# Minibinder design against minor tail protein U

The binder covers a patch of minor tail protein U from Pasteurellaceae where strands bearing hydrophobic side chains meet loops rich in charged residues. Structures and binding outcomes here all come from prediction, with nothing measured.

Target sequence: MKELGLIRRAVFDYLDDQIDGVDHYFCGHTVFLHDETDLPAICVFVDDAQTDDTDLCGAYWSAKLHIQVYLKSILPEDELDELMDAVIAKCEDFESEYLERFELSAVSYINDDKQAEWIIGAIQYDIAFYRKGAE

Starting binder, 66 residues: PSAVALDARLILIAFRIRRARENGEDPSESIAEMREVIRELEEMGFFEGENAPLKEAYEEFIAENQ

The two are predicted to dock like this:
Amino acid sequence: MKELGLIRRAVFDYLDDQIDGVDHYFCGHTVFLHDETDLPAICVFVDDAQTDDTDLCGAYWSAKLHIQVYLKSILPEDELDELMDAVIAKCEDFESEYLERFELSAVSYINDDKQAEWIIGAIQYDIAFYRKGAE
Amino acid sequence: PSAVALDARLILIAFRIRRARENGEDPSESIAEMREVIRELEEMGFFEGENAPLKEAYEEFIAENQ
Repeated sequence: MKELGLIRRAVFDYLDDQIDGVDHYFCGHTVFLHDETDLPAICVFVDDAQTDDTDLCGAYWSAKLHIQVYLKSILPEDELDELMDAVIAKCEDFESEYLERFELSAVSYINDDKQAEWIIGAIQYDIAFYRKGAE
Repeated sequence: PSAVALDARLILIAFRIRRARENGEDPSESIAEMREVIRELEEMGFFEGENAPLKEAYEEFIAENQ
């Protein structure tokens, strides 16, 4: 969907090279980061696009925008807290002509209980946009 | 757990599989865990639409590492 691609690119471009301590930035979901060469990293992707039947002709859409921070560290939670706070703070000033709504809705930490050095911080924004109809 | 959290879990399992291969260790238990999480995501509909290419990418990763 074109609108999702524009929104994903806009958020990526806003974050790209902007977070101190993060060297690698990816627009779209990246599946196979190499933990020795590609971390710390940020990935921006969008999913769960849907329209509400109460909105006329399916013109109003909602989706989830995800910003994930990938980290390998001796003290991964403390370091990740700082990176997550920086991303959230940076996004407070984000504006786009493509969006009607950009609201922080969830934050979570995902780790591996078998390998404590890796952690992912997941940030979710609820987004909304109008889809322009064909002429 | 949410579908996005399960998908993030797959990334961590992929790190574990790569490390096992690099250390000359057997990754089979971690590969089985990856397959189980892929099945859970498929049942949740995660791989429909925008995320469809991710399923193929995960299965290619398994094929390369088994």

The binder's first helix lies across target Ile110, Trp118 and Ile120, and its third helix meets the target's His29–Phe32 stretch. Each round is compared with the reference, the best design so far, initially the starting binder. Mutated positions belong to the binder, and the partners they contact belong to the target.

## Round 1: p.Tyr58Pro

Tyr58, in the third helix, rests against Val31 and Phe32. With p.Tyr58Pro, predicted binding is essentially unchanged, and the reference stays. Proline keeps only Phe32, which binder Leu10 and Ala14 now also touch, perhaps compensating.

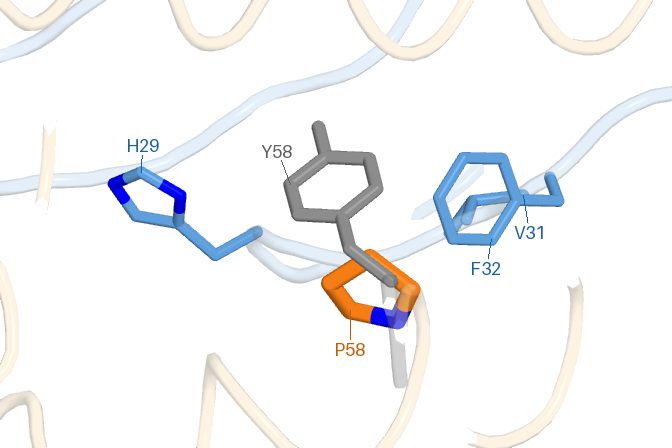
Close-up of p.Tyr58Pro with target His29, Val31 and Phe32, showing the old side chain in gray, the new in orange and target residues in blue. These views use one predicted model apiece and draw its polar contacts as dashes; the description keeps to bonds found in a majority of the models.

## Round 2: p.Phe15Tyr and p.Arg18His

Both positions lie in the first helix. Phe15 sits among Leu33, Asp35, Leu39 and Trp118, while Arg18 hydrogen-bonds to the Leu33 backbone and leans on His34. The calculation disfavors the pair. Tyr15 retains only Trp118, His18 merely grazes His34, and binder Arg19 loses its Asp35 salt bridge. Either mutation could be loosening the hold on this loop.

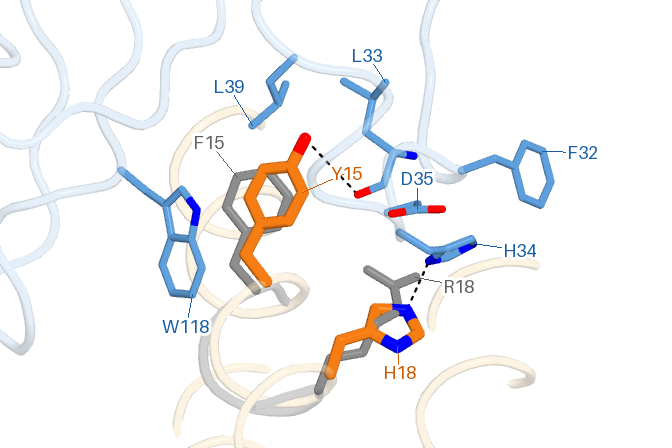
p.Phe15Tyr and p.Arg18His with target Leu33, His34, Asp35, Leu39 and Trp118.

## Round 3: p.Ala8Ile and p.Arg19Phe

In the first helix, Ala8 touches Ile110 and Ile120. Arg19 forms salt bridges with Asp35 and Glu117, hydrogen-bonds to Gln115 and lies against Trp118. Together the mutations are predicted to impair binding greatly. Ile8 adds Gln68, and Phe19 touches Gln115 and Trp118 but cannot pair with acids. The lost salt bridges are a plausible cause, though Ile8 may contribute.

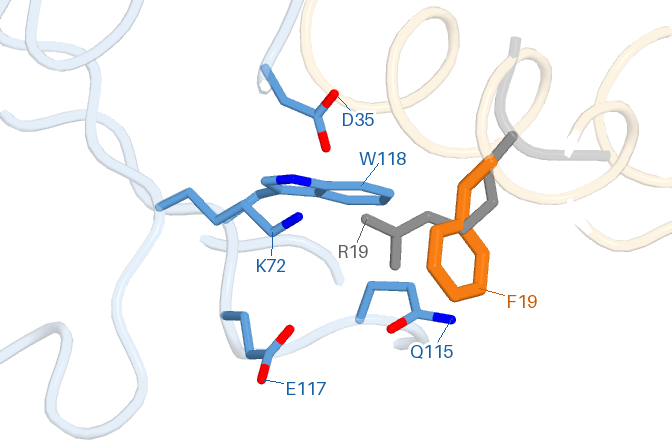
p.Arg19Phe with target Asp35, Gln115, Glu117 and Trp118.

## Round 4: p.Arg16Ile

Arg16, in the first helix, forms a salt bridge with Asp112 and lies against the like-charged Lys114. Isoleucine here is disfavored by the calculation. It touches Asp112, Gln115 and Trp118, but the salt bridge disappears, as does the one between binder Glu33 and target Lys114. Nonpolar packing seems a poor substitute for charge pairing on this loop.

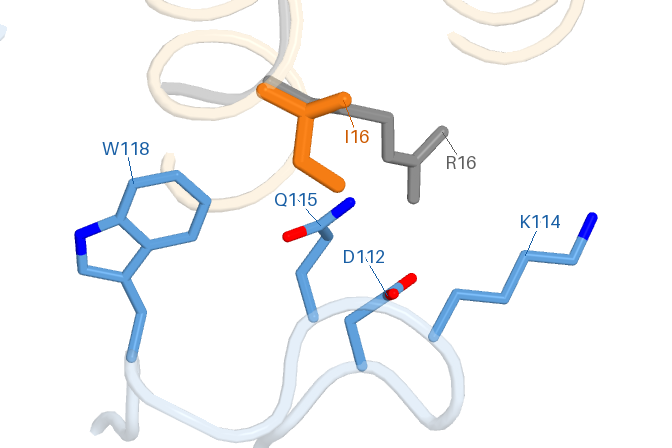
p.Arg16Ile with target Asp112, Lys114, Gln115 and Trp118.

## Round 5: p.Phe15Leu and p.Tyr58Thr

These mutations remove the aromatic rings lying against Leu33, Asp35, Leu39 and Trp118 (Phe15) and against Val31 and Phe32 (Tyr58). The calculation strongly disfavors the result. Leu15 no longer reaches Leu39, and Thr58 hardly meets its partners. Since position 58 tolerated proline, suspicion falls on Leu15, without proof.

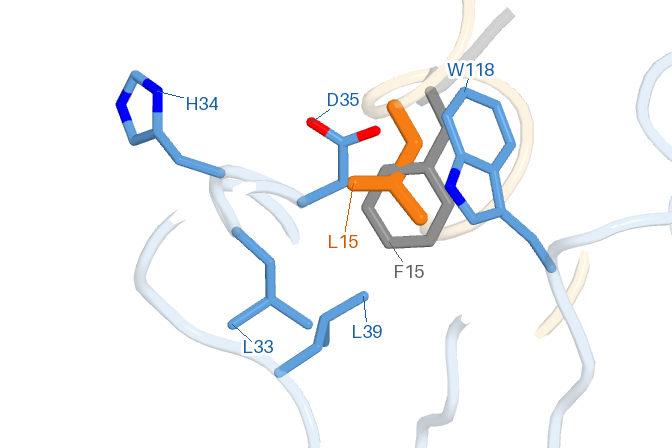
p.Phe15Leu with target Leu33, Asp35, Leu39 and Trp118.

## Round 6: p.Asp7Ser and p.Arg16Asn

Asp7, early in the first helix, touches and hydrogen-bonds to His29, while Arg16 pairs with Asp112. The combination is predicted to impair binding severely. Ser7 only brushes His29, and Asn16 offers Asp112 a neutral hydrogen bond. As with isoleucine, the missing charge at 16 may matter.

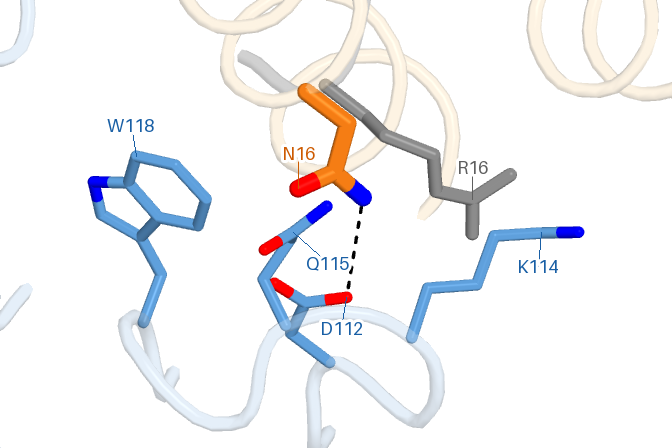
p.Arg16Asn with target Asp112, Lys114, Gln115 and Trp118.

## Round 7: p.Arg16Asn and p.Arg18Glu

This round replaces the arginines that engage Asp112 and the Leu33 backbone, respectively. It is heavily disfavored by the calculation. Asn16 hydrogen-bonds to Asp112 and Glu18 to His34, but the salt bridge and backbone bond are gone. Less positive charge probably suits these acid-bearing loops poorly.

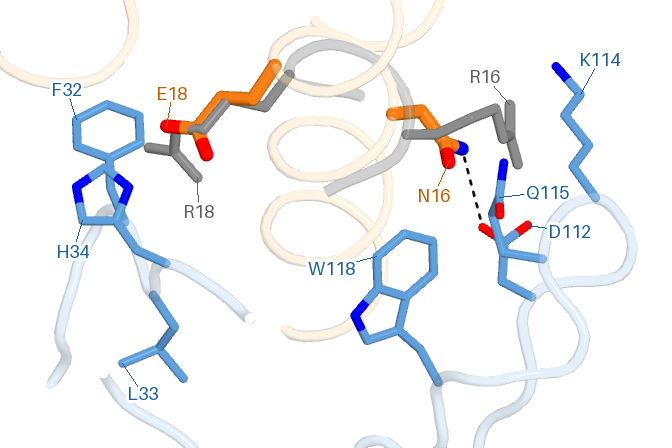
p.Arg16Asn and p.Arg18Glu with target Leu33, His34, Asp112 and Lys114.

## Round 8: p.Arg18Glu

Now only Arg18, the partner of Leu33 and His34, changes. The mutation is predicted to impair binding, though less than the preceding pair, suggesting that Asn16 carried its own cost. Glu18 hydrogen-bonds to His34 but sits near Asp35, as does binder Glu22, so repulsion is likely.

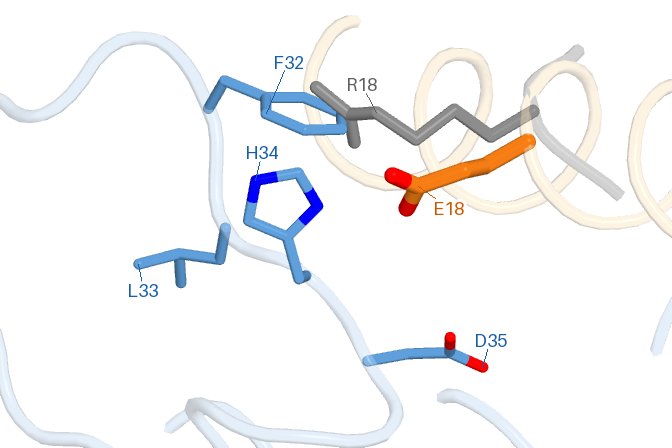
p.Arg18Glu with target Leu33, His34 and Asp35.

## Round 9: p.Arg18Lys and p.Phe61Met

Arg18 holds the Leu33 backbone and touches His34, and Phe61, in the third helix, meets Phe32. The calculation disfavors this combination. Lys18 keeps the charge but scarcely reaches His34, while Met61 still touches Phe32 without an aromatic ring. Their effects cannot be separated here.

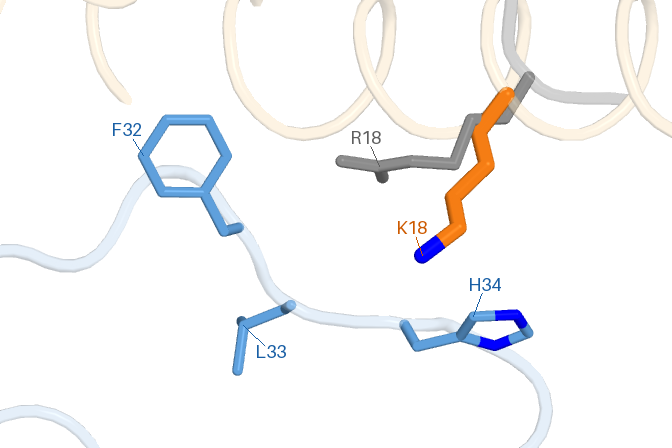
p.Arg18Lys with target Phe32, Leu33 and His34.

## Round 10: p.Ala5Glu and p.Phe15Thr

Ala5, in the first helix, grazes Ile110, and Phe15 spans Leu33, Asp35, Leu39 and Trp118. The pair is predicted to impair binding. Glu5 gains firmer contact with Ile110, but Thr15 keeps only Trp118. Threonine is probably too small for this pocket, although Glu5 is not tested alone.

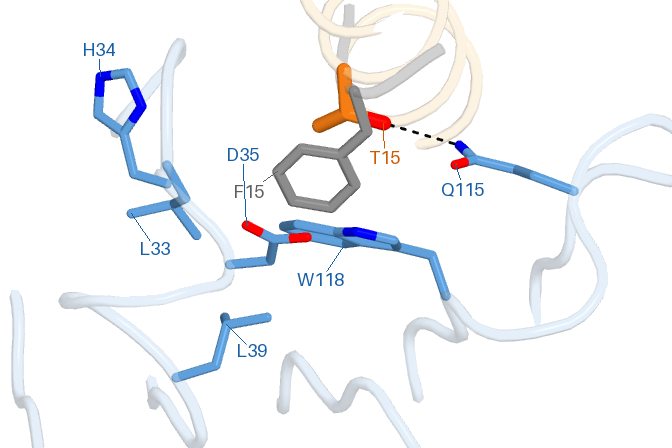
p.Phe15Thr with target Leu33, Asp35, Leu39 and Trp118.

## Round 11: p.Arg18Met

Methionine replaces Arg18 beside Leu33 and His34, and the calculation disfavors it. Met18 preserves the His34 contact but has neither the backbone bond nor a positive charge. A long, flexible side chain is apparently not enough.

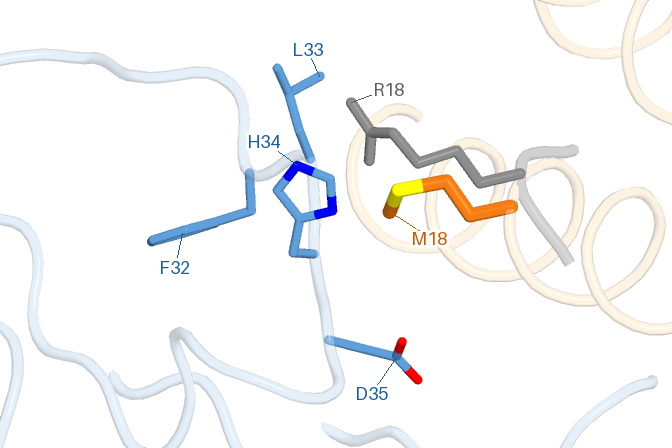
p.Arg18Met with target Leu33, His34 and Asp35.

## Round 12: p.Phe15Trp and p.Pro53Trp

Phe15 occupies the pocket between Leu33 and Trp118, while Pro53, in the third helix, has no lasting target contact. The pair is predicted to improve binding and becomes the reference. Trp15 keeps the old partners, adds Tyr70 and hydrogen-bonds to the Leu33 backbone. Trp53 reaches His29 and Val31. Either larger ring could help by burying more surface.

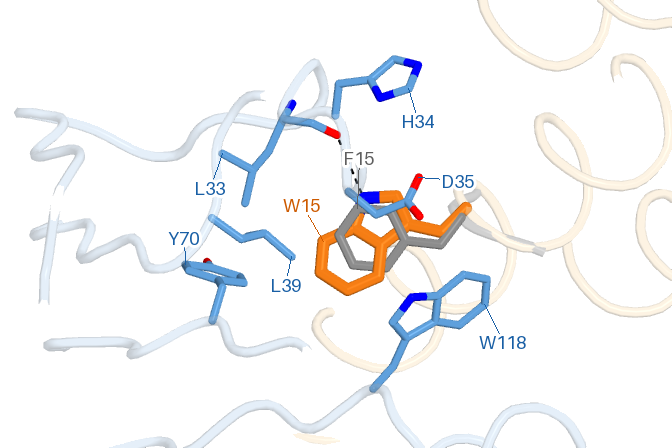
p.Phe15Trp with target Leu33, Asp35, Leu39, Tyr70 and Trp118.

## Round 13: p.Trp15Phe

This reversion removes the indole that touches Tyr70 and bonds to the Leu33 backbone. The calculation is roughly indifferent, so the reference keeps Trp15. Phe15 gives up those interactions, but binder Leu12 regains Trp118 and binder Glu33 regains Lys114. The preceding gain therefore seems to come mainly from Trp53.

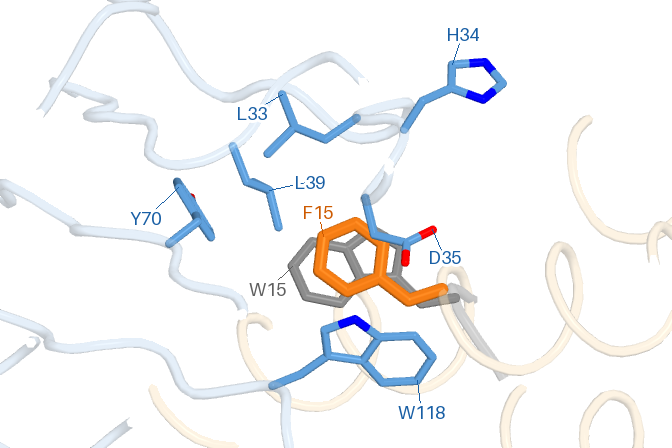
p.Trp15Phe with target Leu33, Leu39, Tyr70 and Trp118.

## Round 14: p.Arg18Tyr

Arg18 still bonds to the Leu33 backbone and rests on His34. Tyrosine in its place is predicted to impair binding sharply. Like methionine, Tyr18 keeps His34 while losing the bond and the charge. The contacts do not explain the larger penalty.

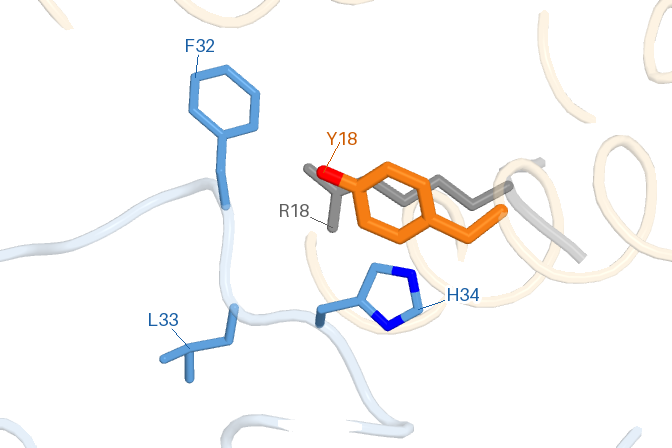
p.Arg18Tyr with target Phe32, Leu33 and His34.

## Round 15: p.Trp15His and p.Tyr58Gln

Trp15 contacts Leu33, Asp35, Leu39, Tyr70 and Trp118, and Tyr58 now touches Val31. These mutations are disfavored by the calculation. His15 keeps Trp118 but otherwise turns to Gln115 and a hydrogen bond with Glu117, while Gln58 has no stable partner. Both sites lose nonpolar packing, a likely cost.

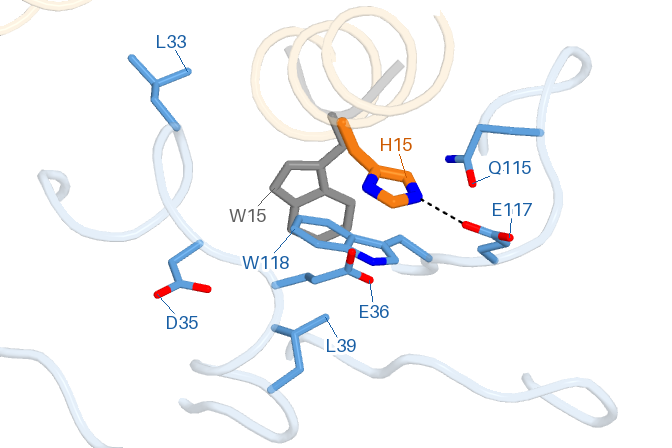
p.Trp15His with target Leu33, Leu39, Gln115, Glu117 and Trp118.

## Round 16: p.Asp7Asn and p.Trp15Phe

Asp7 hydrogen-bonds to His29, and Trp15 fills the pocket beside Leu33 and Tyr70. The calculation favors the pair, which becomes the reference. Asn7 makes only glancing contact with His29, Phe15 resumes its original contacts, and binder Val4 gains Phe45. Because the reversion alone changed little, Asn7 is the likely contributor, though its own contacts do not show why.

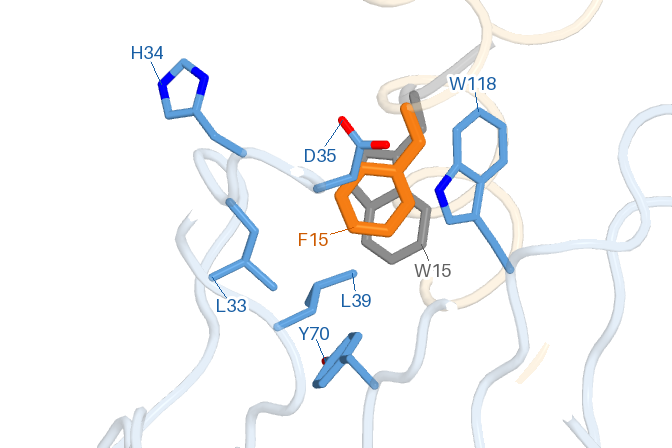
p.Trp15Phe with target Leu33, Asp35, Leu39, Tyr70 and Trp118.

## Round 17: p.Arg18Lys

In this reference, Arg18 hydrogen-bonds to both His34 and the Leu33 backbone. Lysine leaves predicted binding about level, and Arg18 stays. Lys18 makes no persistent contact, so positive charge may matter more here than the hydrogen bonds. The round 9 penalty may then reflect Met61 or the different background.

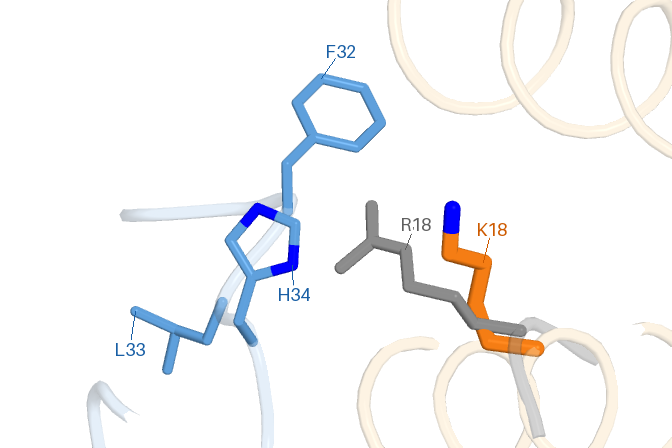
p.Arg18Lys with target Phe32, Leu33 and His34.

## Round 18: p.Ile11Gln

Ile11, in the first helix, sits against Tyr70 and Ile120. Glutamine is predicted to improve binding and enters the reference. Gln11 keeps both partners, adds Phe32 and Leu33, and hydrogen-bonds to the Leu33 backbone. Binder Leu10 and Ala14 also gain Phe32. The longer side chain probably anchors the loop with its amide while preserving the packing.

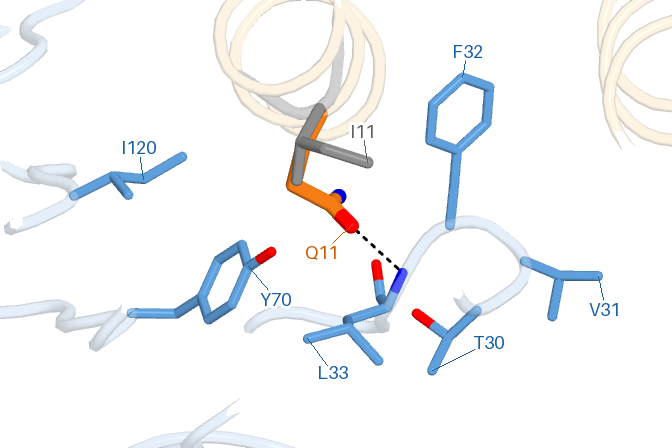
p.Ile11Gln with target Phe32, Leu33, Tyr70 and Ile120.

## The resulting design

The best design is that of round 18, carrying p.Asp7Asn, p.Ile11Gln and p.Pro53Trp. The calculation strongly favors it over the start, and its interface is predicted with confidence.

Final sequence: PSAVALNARLQLIAFRIRRARENGEDPSESIAEMREVIRELEEMGFFEGENAWLKEAYEEFIAENQ

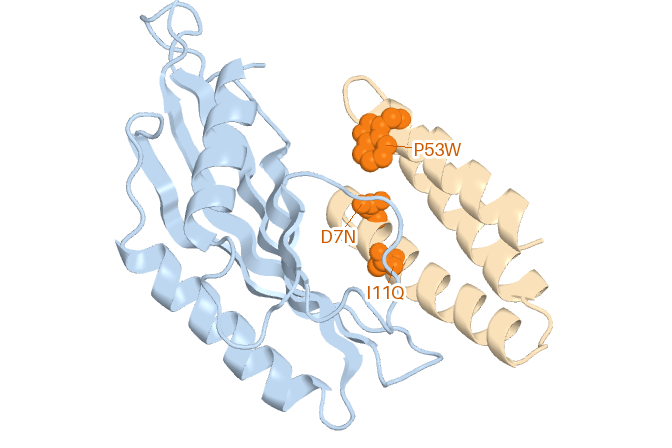
The final complex, with the target pale blue, the binder pale orange and side chains that differ from the start as orange spheres.

## What the target wants

The predictions favor a first helix with nonpolar binder Ala8 and Leu12 over target Ile110 and Ile120, and Phe or Trp at binder position 15 between target Leu33 and Trp118. Binder Gln11 supplies a bond to the target's Leu33 backbone, and Asn appears preferable to Asp at position 7.

Around this core, they favor binder Arg16 facing target Asp112, binder Arg19 facing target Asp35 and Glu117, and a positive residue at position 18. In the third helix, binder Trp53 covers target His29 and Thr30, while binder Tyr58 and Phe61 meet target Phe32.

The predictions argue against neutral or acidic residues at 18 and against removing the charge at 16. Losing Arg19, or placing Tyr, Leu, Thr or His at 15, also looks unfavorable, although that evidence comes only from paired mutations.